The target was a DUF4189 domain-containing protein from Gordonia: MSMKRLIASVGIAAGLITTGAVAPTTPTADAAGTWGAIAWAYNGRAAGGYGSSTPGPAIREAKRRCGPQCGYFTFHDSCGAIAYQFSYGYNERRTRIARVWGYPSHRSARQAARNRLGWVTRVNSVCSWG

The starting binder was a 116-residue nanobody: QVQLQESGGGLVQAGGSLRLSCVASGRSISTNTMVWFRQAPGKERKFVAAILGSDTSYAESVKGRFTISRDNAKNTVHLQMNSLKPEDTAVYYCHSLDPATGAAYWGKGTQVTVSS

The two are predicted to dock like this:
């Protein structure tokens, strides 16, 4: 169960709200630069949005590409990634998910997400600046 | 809490070079993602370069001309700017982001002006 990280990352400022210093002191959209978002589903579908001065447009683009039932997380002025690990037991798929943000590049975000899981079957990344 | 102070801006002729510094105080930035942004008058703030550890990234418009680096012993990040163009004129801001906590801090900015 990843509800702690999922809940912290799903809200429009989940990581920002739960990390006091970022949420209450985060500058306005023009001071913060740009926003990115990753929309995702448990089946492994994921899509991104970026380049907006507020979180909303990035979220909408990510969800438009992922689907209306996709969850999402947002981040600013950095790169984020999502990684999936699908493994199969007796008549059951097990799914582990890692969501990360705050990284300087697609590569470092993807690597951080992989490191959380040890091995991955899928990984996607988005930088707020493209 | 982290406080960031940029320096090294100024007036330079096209083709010249400048080296910006961002000194952090209050807390080590060695595990933070450090980013340079710039903002030209009347325009939105734009990404320039970022670094975490040895991993770096650059905006396409500055690749090959700008180099980001860090000196963890001095708690400082640098932006070496070569082959400067009038389009590089902007206020340059240093930004620190802790990937583990999401804590983020901005500097006050330093003006860079590139004349023709």

The site centered on the target's Gly102 and Tyr103, at the end of a strand, and Pro104 in the following loop, which the binder's CDRs surrounded. Binder framework residues Phe37 and Phe47 lay against target loop residues Asp77 and Trp129, respectively. Numbering runs sequentially along each chain, not by an antibody scheme. All structures and binding outcomes were computed, not measured.

The first design made the substitution I51L in CDR2, where isoleucine only grazed the target's Pro104. This variant was predicted to bind far less tightly than the starting design, and it could not be placed reliably on the target. So slight a contact does not explain the loss, though Ile51 may have supported the loop's shape.

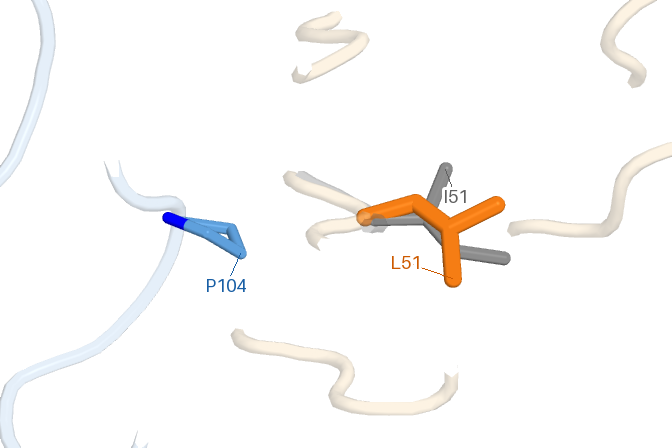
I51L overlaid on the earlier pose near target Pro104, with the old side chain gray, the new one orange and target residues blue. Here and below, any dashes link polar atoms that lie close in one sampled model; the description keeps to bonds found in a majority of the models.

S57G removed a CDR2 side chain that hydrogen-bonded to the target's Pro104 backbone and rested against Ser105. The binder bearing it was expected to stick far worse than the starting design. No dependable complex emerged, plausibly because glycine gave up the hydrogen bond and loosened the backbone.

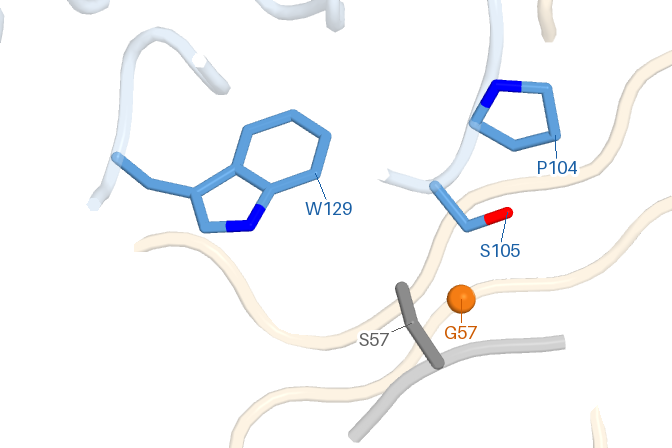
S57G beside target Pro104, Ser105 and Trp129.

T33L replaced a CDR1 threonine that hydrogen-bonded to the target's Gly102 backbone and touched Pro104. Compared with the starting design, it showed a computed gain in affinity. In a shifted pose, Leu33 lay against target Ser78, Gly102, Tyr103 and Pro104. Binder Phe37 reached target Trp129 and binder Ser57 settled against Pro104, while binder Asp55 lost its hydrogen bonds to target Ser105 and Ser108. Broader nonpolar packing apparently outweighed the lost polar contacts, and this became the working design.

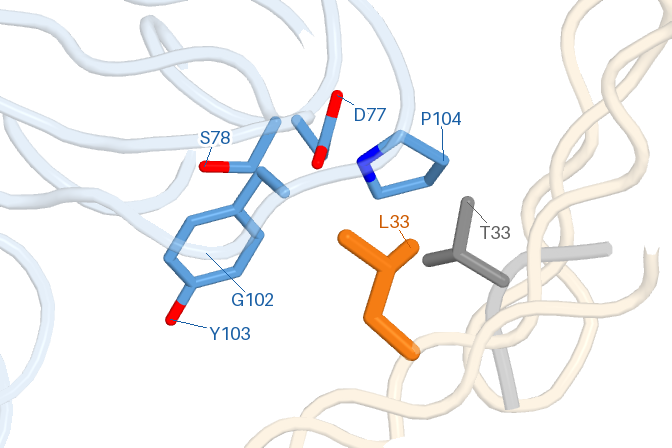
T33L among target Ser78, Gly102, Tyr103 and Pro104.

L33Y put an aromatic ring where leucine sat between the target's Ser78 and its Gly102 to Pro104 segment. With it, the binder was predicted to bind far less avidly. It had no convincing placement, suggesting that tyrosine was too large for the space.

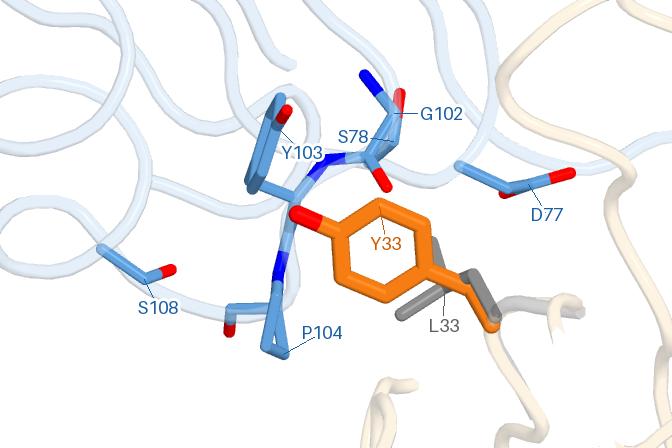
L33Y overlaid on the earlier pose, with target Ser78, Tyr103 and Pro104.

L52T changed a CDR2 leucine that leaned on the target's Tyr103 and Pro104. Relative to the working design, its modelled binding was much worse. The pose became uncertain, perhaps because the shorter, more polar threonine could not cover those rings.

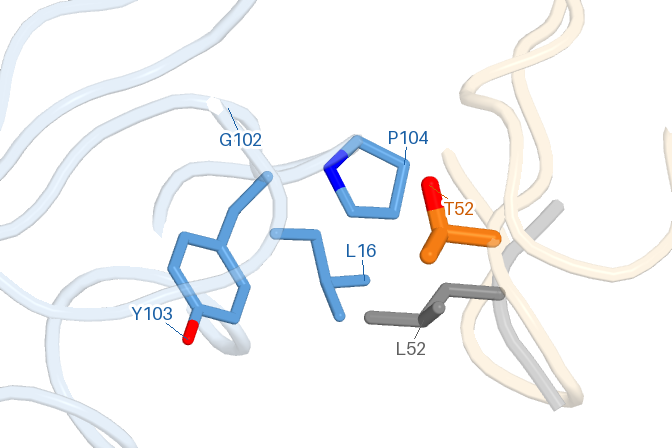
L52T beside target Gly102, Tyr103 and Pro104.

L33I swapped the leucine touching target Ser78, Gly102, Tyr103 and Pro104 for its isomer. With isoleucine in place, the binder was predicted to fall far short of the working design. The pose moved, separating residue 33 from target Gly102, binder Leu52 from Tyr103 and binder Phe37 from Trp129. Hydrogen bonds gained by binder Asp55 and His95, to target Ser108 and Asp77 respectively, did not compensate. Branching nearer the backbone probably spoiled the fit.

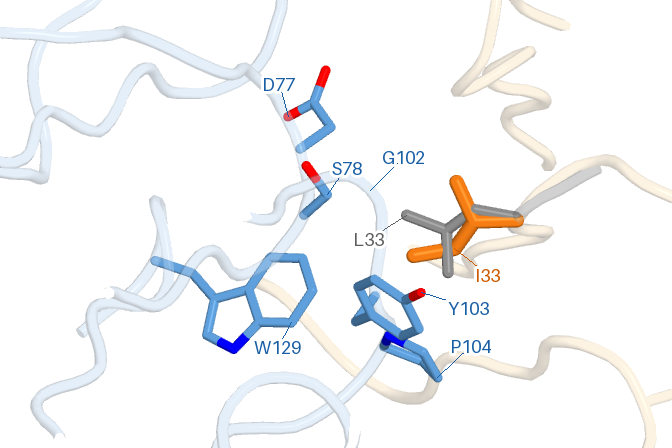
L33I with target Ser78, Gly102, Tyr103 and Pro104, the old binder overlaid on the new pose.

A50G deleted a CDR2 methyl group that met the target's Pro104. Taken alone, it was expected to bind far less tightly than the working design. No reliable pose was found. Glycine may have left a gap beside the proline or made the binder too flexible there.

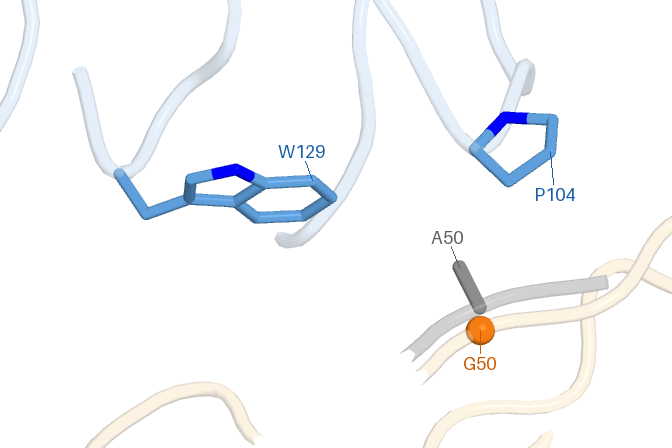
A50G near target Pro104 and Trp129.

L52Y/A100L enlarged both the leucine against target Tyr103 and Pro104 and a CDR3 alanine with no consistent target contact. The binder bearing both was predicted to stick far worse than the working design. Its placement was unresolved, and this design alone could not show which substitution was responsible.

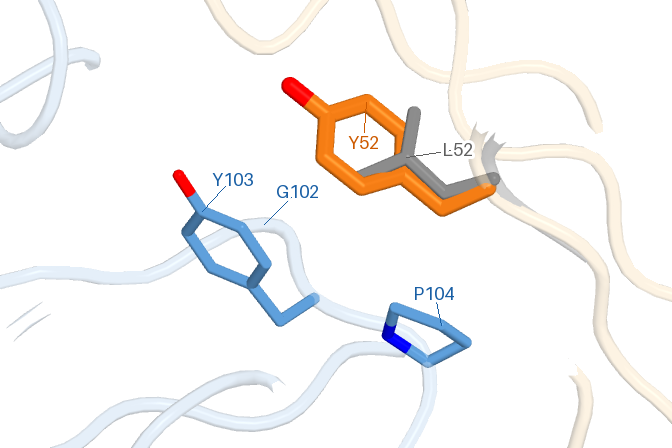
L52Y overlaid on the earlier pose, with target Gly102, Tyr103 and Pro104.

L52S put a small polar residue in place of that same leucine on target Tyr103 and Pro104. Compared with the working design, it showed a computed loss of affinity. Ser52 kept Pro104 but lost Tyr103, and the pose shifted, parting binder Phe37 from target Trp129. Leucine's reach seemed to matter, although the contacts do not explain why serine cost less than threonine.

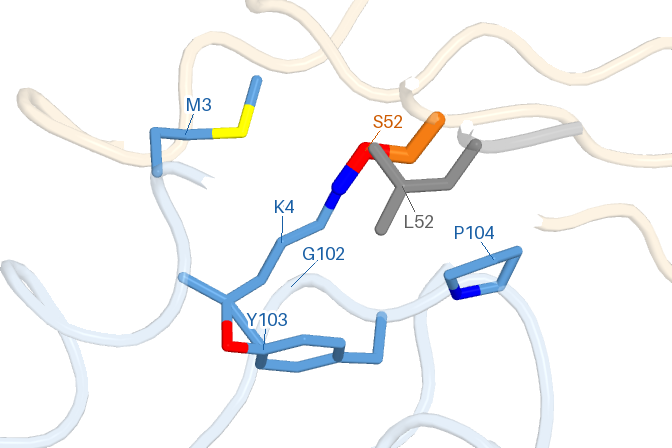
L52S beside target Gly102, Tyr103 and Pro104.

P99R replaced a CDR3 proline that had no lasting target contact in the working design. With it, the binder was predicted to bind more avidly. Arg99 lay against the target's Gly102 and hydrogen-bonded to that residue's backbone and to Tyr103. Its long side chain and hydrogen-bond donors likely reached partners that proline could not. The working design became T33L/P99R.

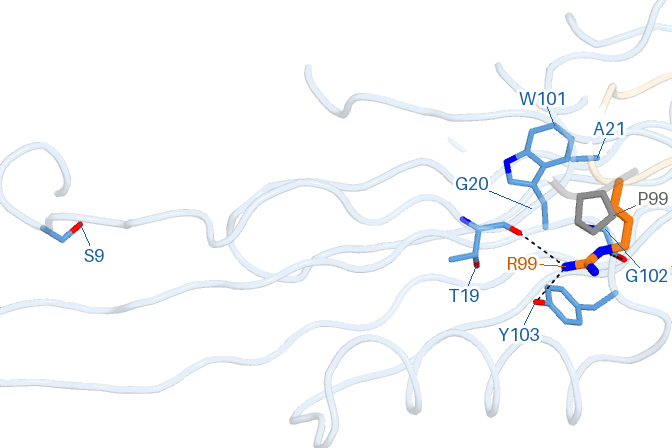
P99R near target Trp101, Gly102 and Tyr103.

D55H altered a CDR2 aspartate that now only brushed the target's Pro104 and Ser108. Relative to the working design, its modelled binding was worse. His55 made fuller contact with both residues, but the pose moved, so accommodating the ring may have disturbed the fit elsewhere.

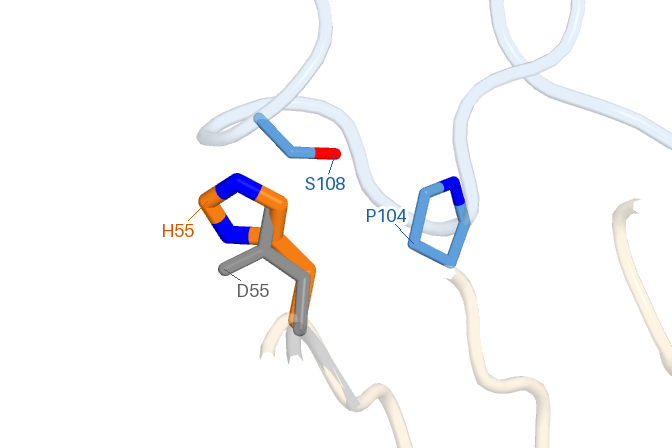
D55H with target Pro104 and Ser108, the old binder overlaid on the new pose.

L52Y was then made without A100L, again replacing the leucine on target Tyr103 and Pro104. With it in place, the binder was expected to underperform the working design by a wide margin. Tyr52 touched the same residues in a shifted pose, so lost contacts do not explain the result. The rigid ring may have fitted less closely than leucine.

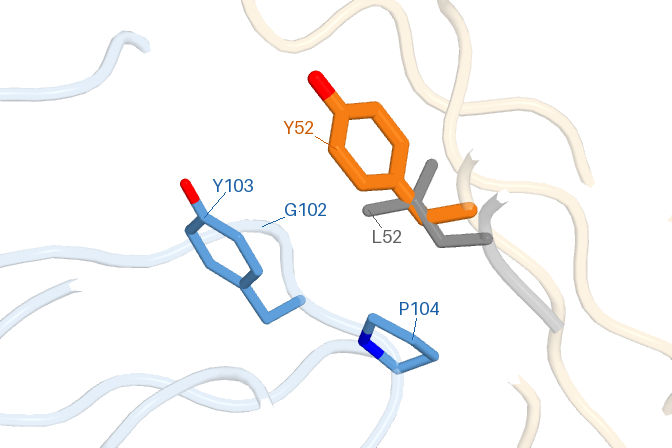
L52Y beside target Gly102, Tyr103 and Pro104.

R99W exchanged the arginine that hydrogen-bonded to target Gly102 and Tyr103 for tryptophan. This variant was predicted to bind far less tightly than the working design. It yielded no trustworthy complex, suggesting that bulk could not stand in for arginine's flexible reach and polar tip.

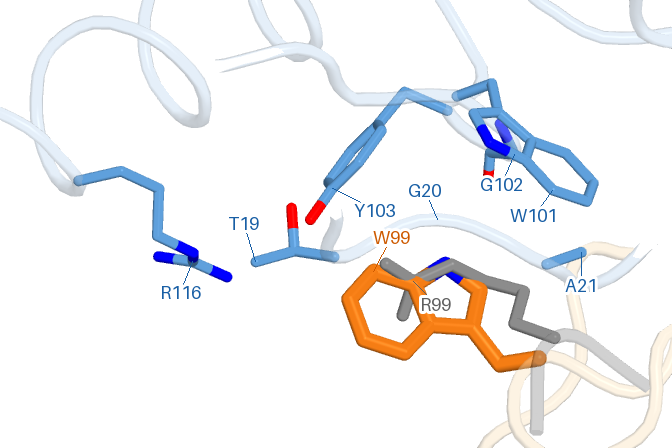
R99W overlaid on the earlier pose, with target Trp101, Gly102 and Tyr103.

L33N introduced an amide where leucine nestled against target Ser78, Gly102, Tyr103 and Pro104. The binder bearing it was expected to stick far worse than the working design. No clear binding mode remained. Since asparagine resembles leucine in shape, the position probably needed nonpolar character as well.

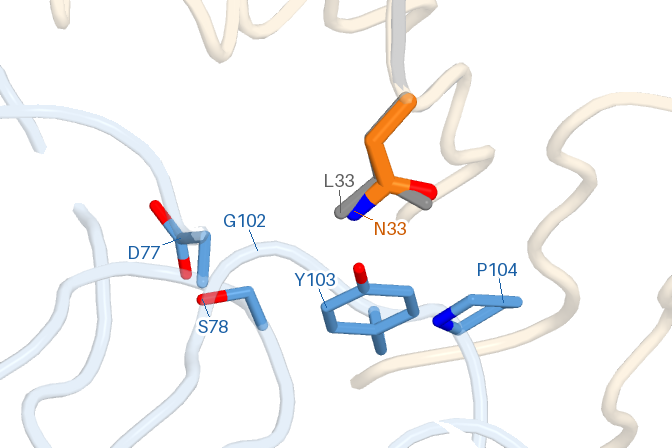
L33N overlaid on the earlier pose, with target Ser78, Tyr103 and Pro104.

S57Y enlarged the serine that hydrogen-bonded to the target's Pro104 backbone and touched Pro104 and Ser105. Compared with the working design, it showed a large computed loss of affinity. The binder could not be positioned with confidence. Like glycine, tyrosine presumably could not supply the short-range hydrogen bond, and it may also have crowded the target's loop.

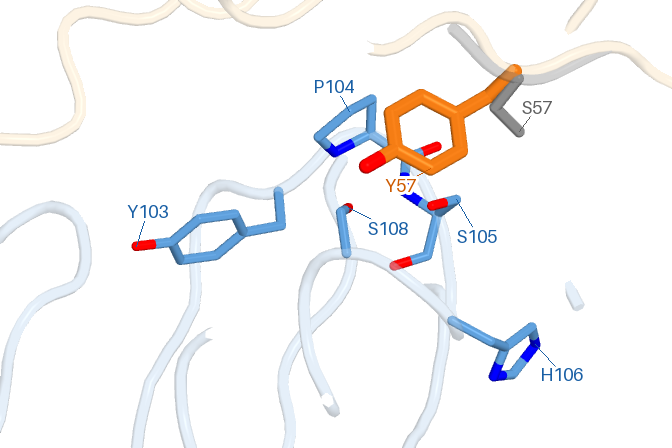
S57Y overlaid on the earlier pose, with target Pro104, Ser105 and Ser108.

G102R/A104S changed two of the binder's CDR3 residues, neither in steady contact with the target. With both, the binder was predicted to bind more avidly than the working design. In a shifted pose, Arg102 hydrogen-bonded to the target's Thr74 backbone, bonded through its own backbone to His76, and lay against Trp101. Binder Ser104 only skimmed target His76 and Asp77. The contacts suggest that arginine extended the interface along the target's strands, but neither substitution was tested alone. Both were kept.

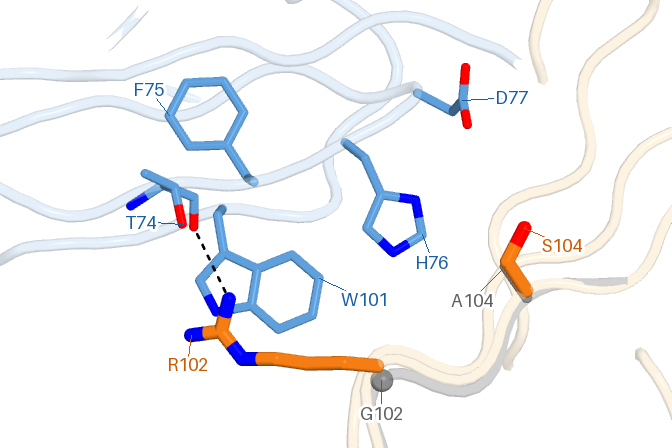
G102R/A104S with target Thr74, His76, Asp77 and Trp101, the old binder overlaid on the new pose.

The best design overall was T33L/P99R/G102R/A104S, which had a confidently modelled interface and was predicted to bind far better than the start: QVQLQESGGGLVQAGGSLRLSCVASGRSISTNLMVWFRQAPGKERKFVAAILGSDTSYAESVKGRFTISRDNAKNTVHLQMNSLKPEDTAVYYCHSLDRATRASYWGKGTQVTVSS

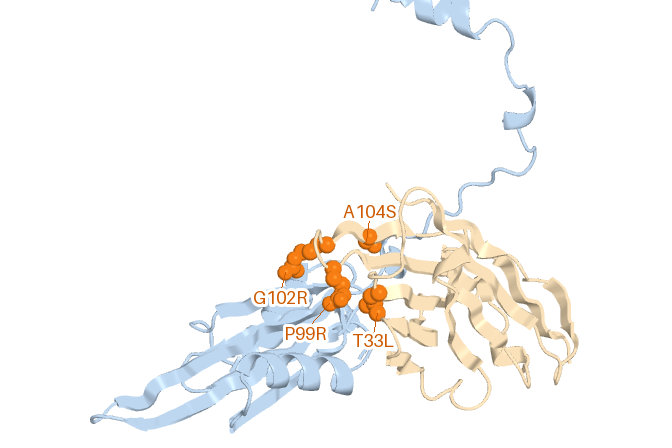
The whole final complex, with the target pale blue, the binder pale orange and the side chains changed from the start as orange spheres.

The predictions favor a binder that closely encloses the target's Tyr103 and Pro104, using leucines at binder positions 33 and 52, alanine at 50, and a serine at 57 that hydrogen-bonds to the Pro104 backbone. Beside this core, binder Val35, Phe37 and Phe47 covered target Trp129, and His95 and Leu97 met target Asp77 and Trp101, though none of these was varied.

In CDR3, the predictions favor long side chains that can donate hydrogen bonds near the target's strands: Arg99, and Arg102 in company with Ser104. Arg99 kept only its packing against target Gly102 in the final complex, so its earlier hydrogen bonds may not be essential. The predictions argue against aromatic, polar or beta-branched replacements for the two leucines, glycine at 50 or 57, and aromatic rings at 55, 57 or 99. They also favor keeping Ile51, despite its slight contact with the target.